A lone aspartate sits among the leucines that line one helix of CbpM, a chaperone modulatory protein from Burkholderiales. That mostly greasy surface was the target for a 90-residue helical minibinder.

Target sequence: MIATVLKSFPMDDSVLLSLQDIMRGCAQPETWVIELVQAGILEPLPAQAASPSEWRFASQALFTARAAWRLQHDLGVNLEGAALALDLISQLAELRAKLVRAGIEND

Starting binder: MKIFYYNLSLSGFFGSKYMKKVEKRVDKVLKNMKSEEEKEKILEALIKVFKEVLSKMPDTEKNKVERFLIKGIIEMLEEKLEEVREAKKQ

A model of the two together, with the target as the first chain:
């Protein structure tokens, strides 16, 4: 439920996304995307890539970046708050999934 | 009855454990803030986020536990916000 509140539909994941793909998908500058990575909102693949130009992301990264953008712009949440909010929302979704699997909660 | 009791007991256990984890996570972030002004800003932002999530979540049996947890998060954040605002008056 909480995950479906965040607006976005995953794109085709047969191709990894570059930094520029995230920039275009969110209409935001390179510095903003780098801040998302530094805040832990996005994680590049592989994690040991040396420079931003070498970063690649799974297609789900665009969904997450757009959610962060909406939190910042629609709700006035700063980046640190967005990272915490997304983390707590993710943990709640995980708890719900655990309860559903155990037969305690309905889908 | 055993099934019903067992389910309620397990749900309450996981919910309580989750709430403690959330509060610890929030406290850790606040501890790293440089000023009471920053703490106030992040708490206000988080409250806004969770109120928005709650407002878009239908009040149905499917959502009952999740809505309860979100309300608990909001209450905890509001208590911390009051503490920060009182500290600023000192």
């Amino acid at each position: 439920m909480i995950a479906t509140v965040l607006k976005s539909f995953p794109m085709d994941d047969s191709v990894l996304l570059s930094l520029q793909d995230i920039m275009r998908g969110c209409a935001q500058p390179e510095t903003w995307v780098i801040e998302l990575v530094q805040a832990g909102i996005l994680e590049p693949l592989p994690a040991q890539a040396a420079s931003p130009s070498e970063w690649r992301f799974a297609s789900q990264a665009l969904f997450t970046a757009r959610a962060a953008w909406r939190l910042q712009h629609d709700l006035g949440v700063n980046l640190e708050g967005a990272a915490l909010a997304l983390d707590l929302i993710s943990q709640l979704a995980e708890l719900r999934a655990k309860l559903v699997r155990a037969g305690i909660e309905n889908d | 009855m055993k099934i019903f009791y067992y389910n309620l007991s397990l749900s309450g256990f996981f919910g309580s454990k989750y709430m403690k984890k959330v509060e610890k996570r929030v406290d850790k972030v606040l501890k790293n803030m440089k000023s009471e002004e920053e703490k106030e800003k992040i708490l206000e932002a988080l409250i806004k986020v969770f109120k928005e999530v709650l407002s878009k979540m239908p009040d149905t049996e499917k959502n009952k536990v999740e809505r309860f947890l979100i309300k608990g998060i909001i209450e905890m954040l509001e208590e911390k916000l009051e503490e920060v605002r009182e500290a600023k008056k000192q």

In the starting model, binder Arg25 formed a salt bridge with that aspartate, Asp87, while binder helices 2, 3 and 4 covered the nearby leucines. All structures and binding effects here were computed, and none was measured. Each mutant was made from the parent, meaning the best binder up to that point.

## Arg25 to His, Glu66 to Phe

Changing Arg25 to His and Glu66 to Phe lowered predicted affinity. The original residues had formed salt bridges with target Asp87 and Arg96, respectively, while resting against leucines. The mutant could not be placed reliably, so the responsible substitution remained unclear.

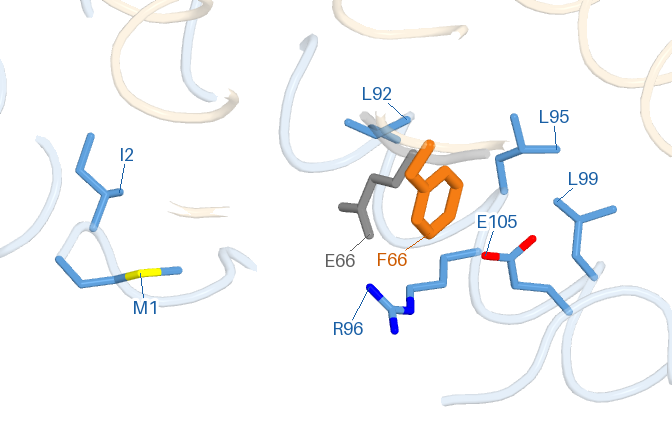
Glu66 to Phe near target Leu92, Leu95 and Arg96, with the old side chain gray, the new one orange and target residues blue. Dashes in these pictures mark polar contacts in a single prediction; some don't hold up in repeat predictions, and the text doesn't count them.

## Glu66 to Pro, Leu69 to Glu

Glu66 to Pro with Leu69 to Glu was predicted to be harmful. Both lay in helix 4, where Leu69 had covered target Leu92 and Leu95. No dependable complex emerged, but proline can disrupt a helix, and a carboxylate would probably suit those leucines poorly.

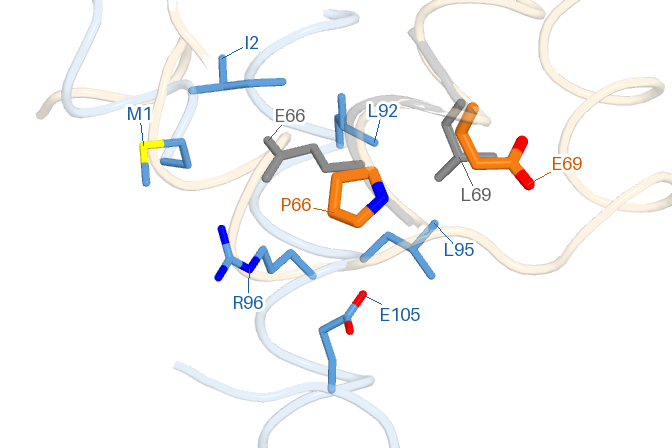
Glu66 to Pro and Leu69 to Glu, overlaid on the parent's pose near target Leu92, Leu95 and Arg96.

## Ser11 to Asn, Phe14 to Arg

Predicted affinity hardly moved with Ser11 to Asn and Phe14 to Arg, and the parent stayed. Loop position 11 had no lasting contact in either form. Phe14, in helix 2, had leaned on target Leu95 and Leu99, whereas arginine found no regular partner, suggesting that this packing was dispensable.

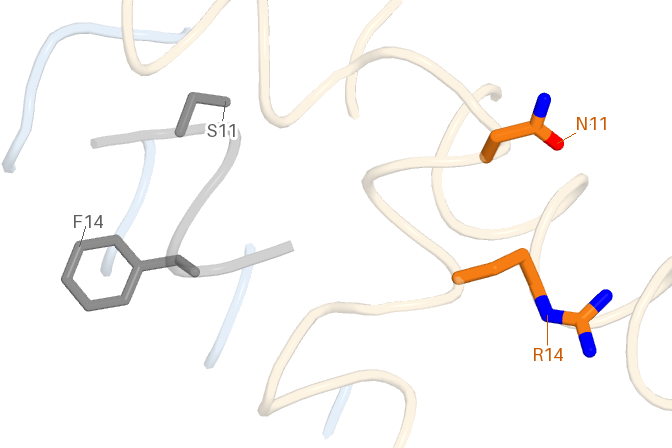
Ser11 to Asn and Phe14 to Arg, with the parent overlaid on the new pose and no target residue near enough to draw.

## Val29 to Ile, Leu69 to Val

The modelled interface deteriorated with Val29 to Ile and Leu69 to Val. Val29 had met target Leu84, and Leu69 had met target Leu92 and Leu95. Both replacements were hydrophobic, so shape may have been the problem, although the mutant's placement was too uncertain to tell.

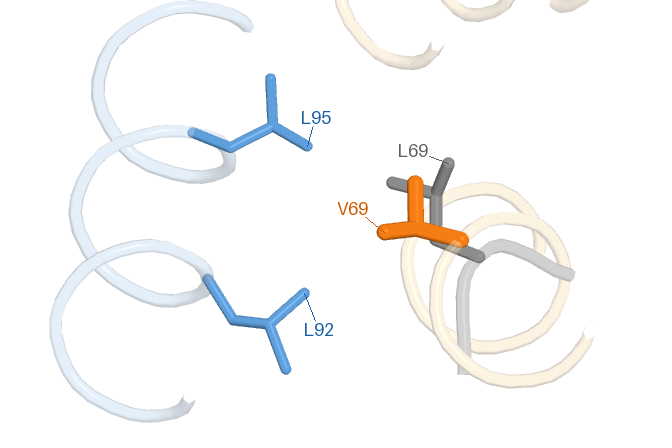
Leu69 to Val beside target Leu92 and Leu95.

## Phe13 to Glu, Met33 to Gln

With Phe13 to Glu and Met33 to Gln, predicted affinity increased greatly, and this mutant became the parent. Met33, in a loop, had only grazed target Glu80. Glutamine's amide made hydrogen bonds to both Asn78 and Glu80 of the target, and neighbouring binder Asn32 gained one to Glu80 too.

Position 13 had no persistent target contact before or after. The new polar network was therefore the likelier cause, though the substitutions were not tested separately and some hydrophobic contacts also rearranged.

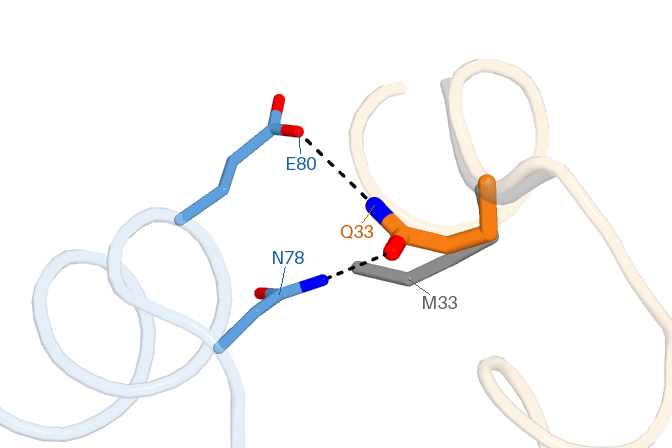
Met33 to Gln beside target Asn78 and Glu80, with the previous parent overlaid on the new pose.

## Glu38 to Lys, Glu66 to Asn

Predicted affinity was far lower after Glu38 to Lys and Glu66 to Asn. Position 38, in helix 3, lost a faint contact with target Asn78. Asn66 still lay against target Arg96 but could not form the salt bridge. Giving up that charge without adding hydrophobic surface may have been costly.

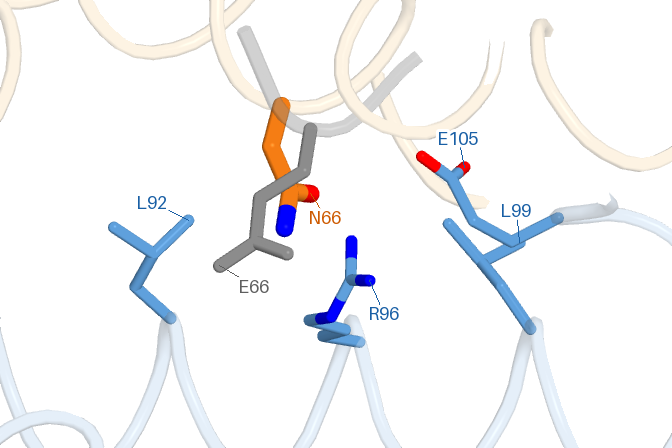
Glu66 to Asn near target Leu92, Arg96 and Leu99.

## Val22 to Ile, Ala45 to Ile

Val22 to Ile together with Ala45 to Ile was predicted to be very harmful. In the parent, Val22 sat against target Leu88 and Ala45 against target Leu75. Extra bulk might have crowded these spots, but there was no trustworthy pose to check.

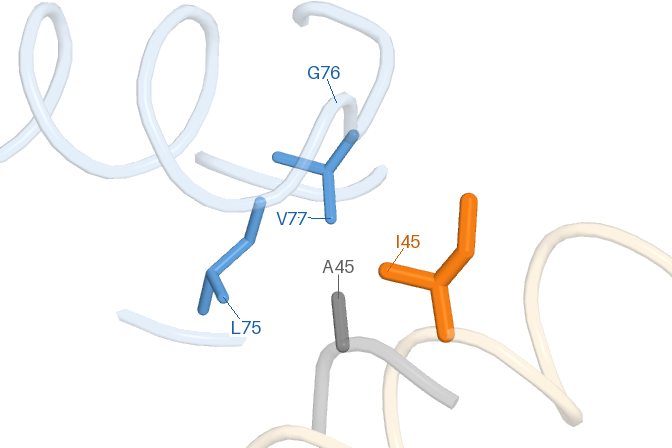
Ala45 to Ile beside target Leu75, Gly76 and Val77.

## Ile42 to Ser, Glu52 to Val

Changing Ile42 to Ser and Glu52 to Val, both in helix 3, sharply decreased predicted affinity. Ile42 had covered target Gly81, while serine only brushed target Asn78. Valine lost Glu52's hydrogen bond to the backbone of target Met1. The binder shifted, and its Gln33 lost the bond to Asn78. Because glycine has no side chain, the binder may need to supply hydrophobic bulk opposite it.

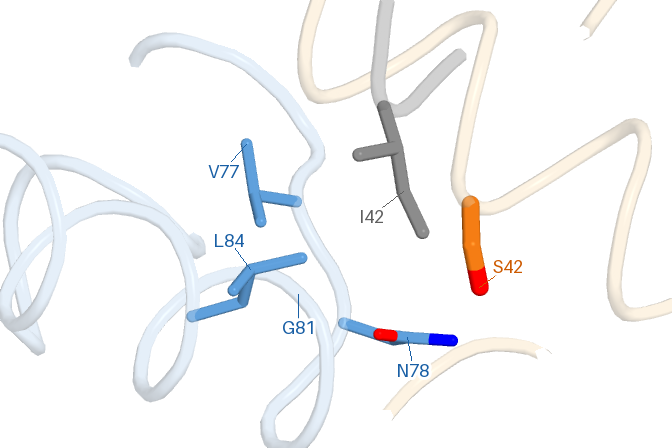
Ile42 to Ser near target Val77, Asn78, Gly81 and Leu84.

## Ile42 to Leu, Glu66 to Val

The modelled interface improved with Ile42 to Leu and Glu66 to Val, and both were carried forward. Leu42 lightly touched target Val77, Asn78 and Gly81. Val66 gave up the salt bridge but nestled against target Leu92, Leu95 and Arg96, so hydrophobic packing plausibly made up for the charge pair. The binder also shifted, taking its Tyr18 off target Gln91 and Leu95, and neither substitution could be credited alone.

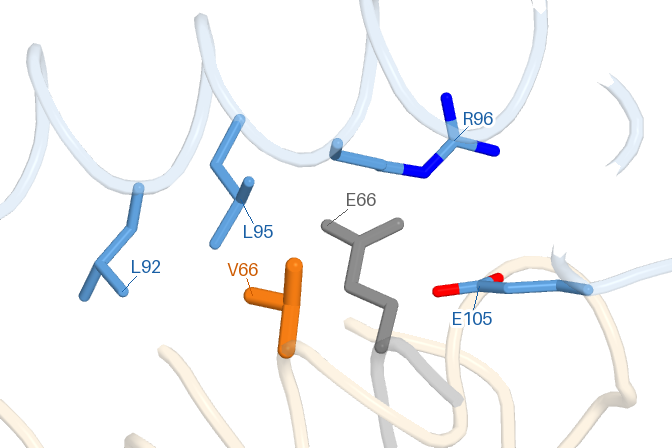
Glu66 to Val among target Leu92, Leu95 and Arg96.

## Tyr18 to Trp, Val49 to Ala

Tyr18 to Trp plus Val49 to Ala was predicted to be helpful, giving a new parent. In helix 2, tryptophan kept tyrosine's contact with target Leu92 and added a hydrogen bond to target Gln91. In helix 3, alanine only skimmed target Leu71 and Leu75, where valine had packed.

Meanwhile, binder Phe50 gained contact with target Ala85, and binder Met57 with target Leu6. The smaller residue may have let its helix settle, or tryptophan may have outweighed a loss.

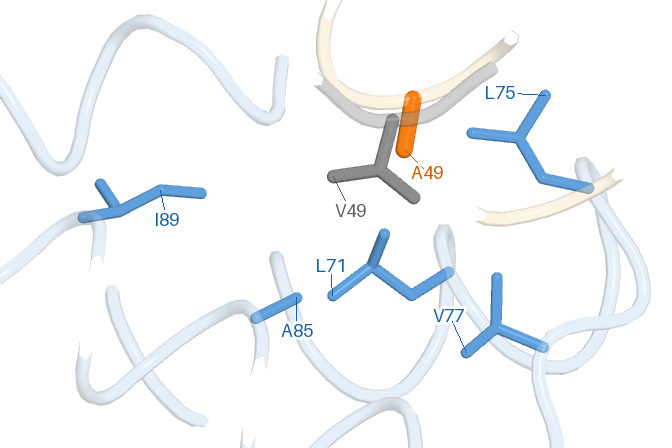
Val49 to Ala facing target Leu71, Leu75 and Ala85.

## Arg25 to Lys, Phe50 to Asn

Predicted affinity decreased steeply with Arg25 to Lys and Phe50 to Asn, and no reliable pose was found. Lysine kept the charge that had paired with target Asp87, though with less reach. Asparagine removed the ring that had covered target Ala85 and Leu88, arguably the harsher change.

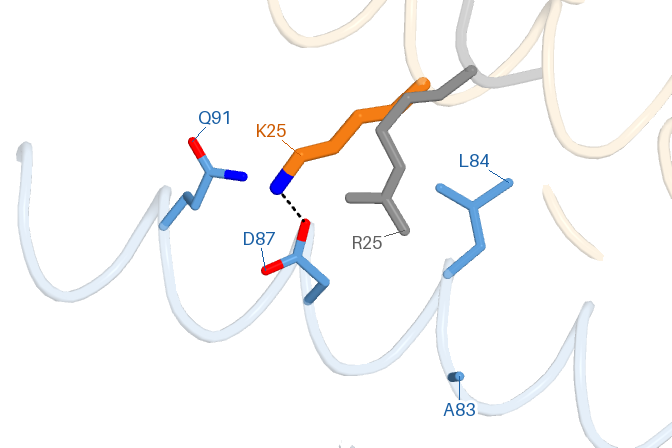
Arg25 to Lys near target Leu84, Asp87 and Gln91.

## Phe50 to Glu, Val53 to Ile

Combining Phe50 to Glu with Val53 to Ile made predicted affinity much lower. Val53, in helix 3, had rested on target Leu6. The new contacts could not be established, but a charge facing target Ala85 and Leu88 would probably be unfavorable. Both polar replacements of Phe50 had now accompanied large losses.

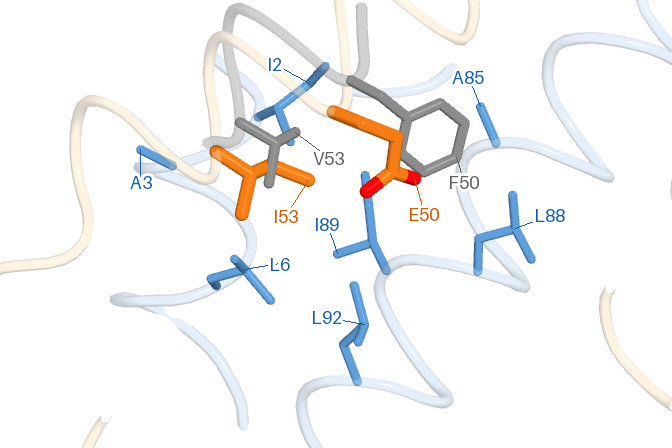
Phe50 to Glu and Val53 to Ile near target Leu6, Ala85, Leu88 and Ile89.

## Asn7 to Asp, Ser9 to Gln

Asn7 to Asp and Ser9 to Gln were predicted to be harmless, but brought no clear gain and were not kept. These positions, in helix 1 and the following loop, made no sustained target contact in either version.

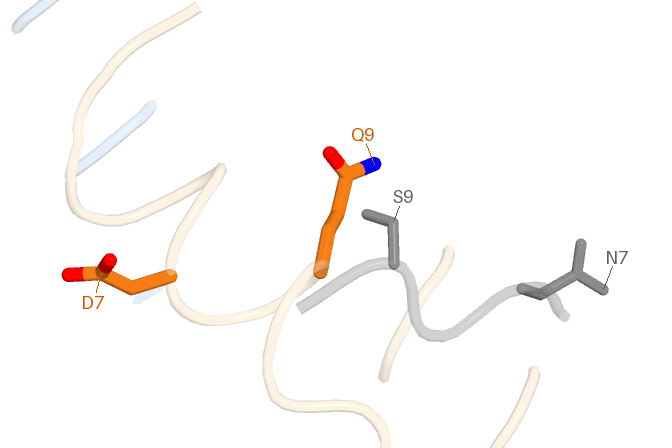
Asn7 to Asp and Ser9 to Gln, with the parent overlaid on the new pose and no target residue within drawing range.

## Arg25 to Met, Glu52 to His

With Arg25 to Met and Glu52 to His, the modelled interface deteriorated. Methionine lay against target Leu84 and Leu88 but offered no charge to target Asp87. His52 lost glutamate's light contacts with target Met1, Ile2 and Leu75. The missing salt bridge seemed the likelier cause.

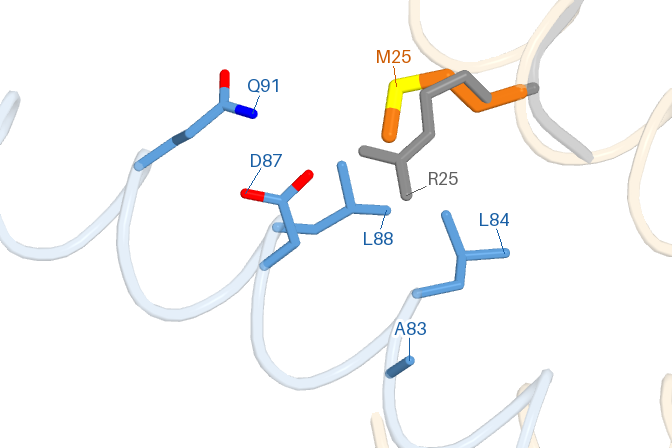
Arg25 to Met beside target Leu84, Asp87 and Leu88.

## Val26 to Ile, Asn32 to Arg

Val26 to Ile and Asn32 to Arg left predicted affinity about level, so the parent was retained. Either residue at position 26 just grazed target Leu84. Arg32 exchanged a hydrogen bond to target Glu80 for a salt bridge, and binder Glu52 gained one with target Arg70. The added charge pairs brought no evident advantage.

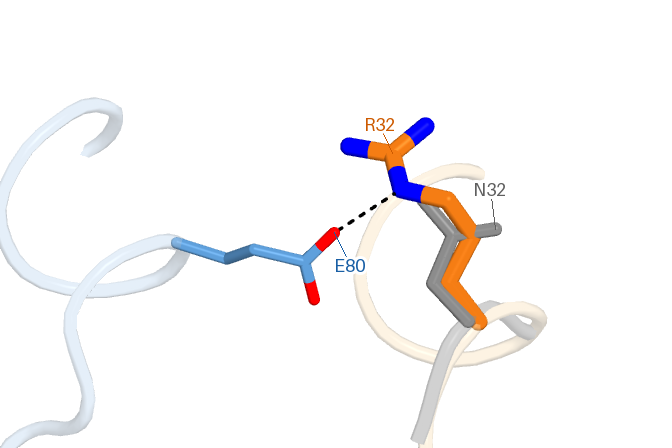
Asn32 to Arg beside target Glu80.

## Leu42 to Asn, Lys64 to Asn

Predicted affinity was lower with Leu42 to Asn and Lys64 to Asn. Position 64, in helix 4, had no stable target contact either way. Asn42 gained a hydrogen bond to the backbone of target Asn78, but binder Gln33 lost its bond to target Glu80, and binder Val29 came off target Leu84. The new bond may have come at its neighbours' expense.

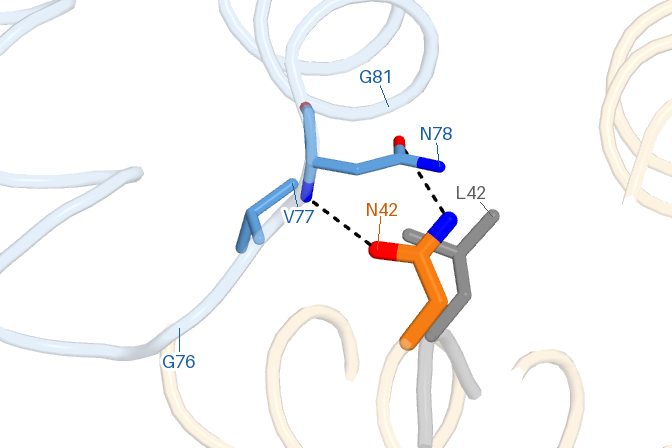
Leu42 to Asn near target Val77, Asn78 and Gly81.

## Leu42 to Lys, Lys62 to Glu

The pairing of Leu42 to Lys with Lys62 to Glu was predicted to be strongly harmful. Leu42 had lain lightly against target Val77, Asn78 and Gly81, and Lys62 had just reached target Arg96. Burying a lysine at position 42 could have been costly, but without a credible pose this remained a guess.

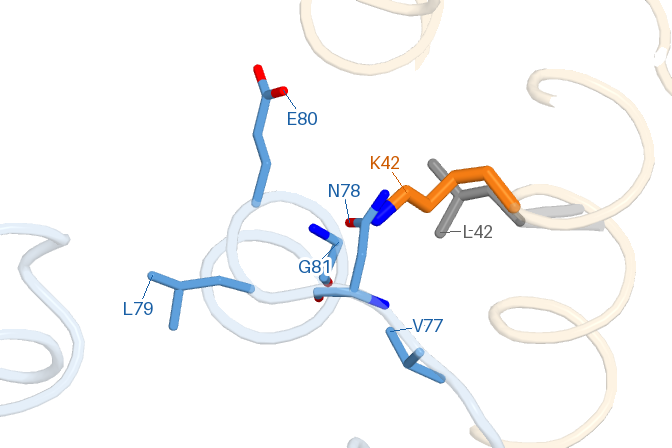
Leu42 to Lys, overlaid on the parent's pose near target Val77, Asn78, Glu80 and Gly81.

## What CbpM wants from a binder

The best design carried Phe13 to Glu, Tyr18 to Trp, Met33 to Gln, Ile42 to Leu, Val49 to Ala and Glu66 to Val. Its predicted affinity was far higher than the starting binder's, and its interface was modelled with confidence.

Final binder: MKIFYYNLSLSGEFGSKWMKKVEKRVDKVLKNQKSEEEKEKLLEALIKAFKEVLSKMPDTEKNKVVRFLIKGIIEMLEEKLEEVREAKKQ

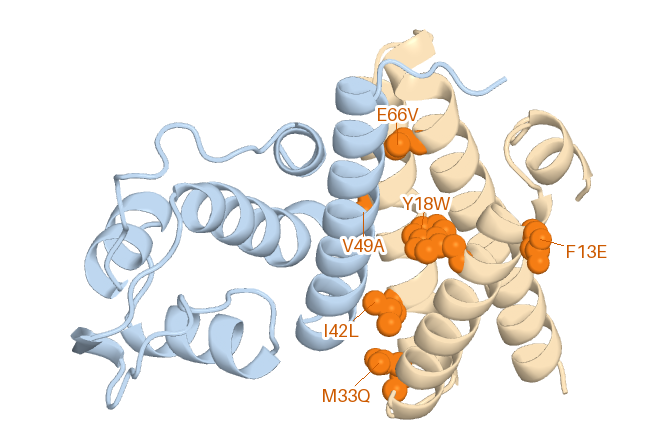
The final complex, with the target pale blue, the binder pale orange and side chains that differ from the start as orange spheres.

The predictions favored a hydrophobic centre: binder Phe50 over target Ala85 and Leu88, binder Val22 and Val29 against target Leu88 and Leu84, and binder Val66, Leu69 and Ile70 around target Leu92. Around it, they favored well-placed polar partners: binder Gln33 for target Asn78 and Glu80, asparagine or arginine at position 32 for that same glutamate, binder Arg25 for target Asp87, and binder Trp18 for target Gln91. Leucine suited binder position 42, and alanine sufficed at 45 and 49.

Because substitutions came in pairs, each preference remained an inference. With that caution, the predictions argued against polar side chains at binder positions 42 and 50, replacing Arg25 or Leu69, enlarging positions 22 and 45 together, and putting proline, phenylalanine or asparagine at position 66.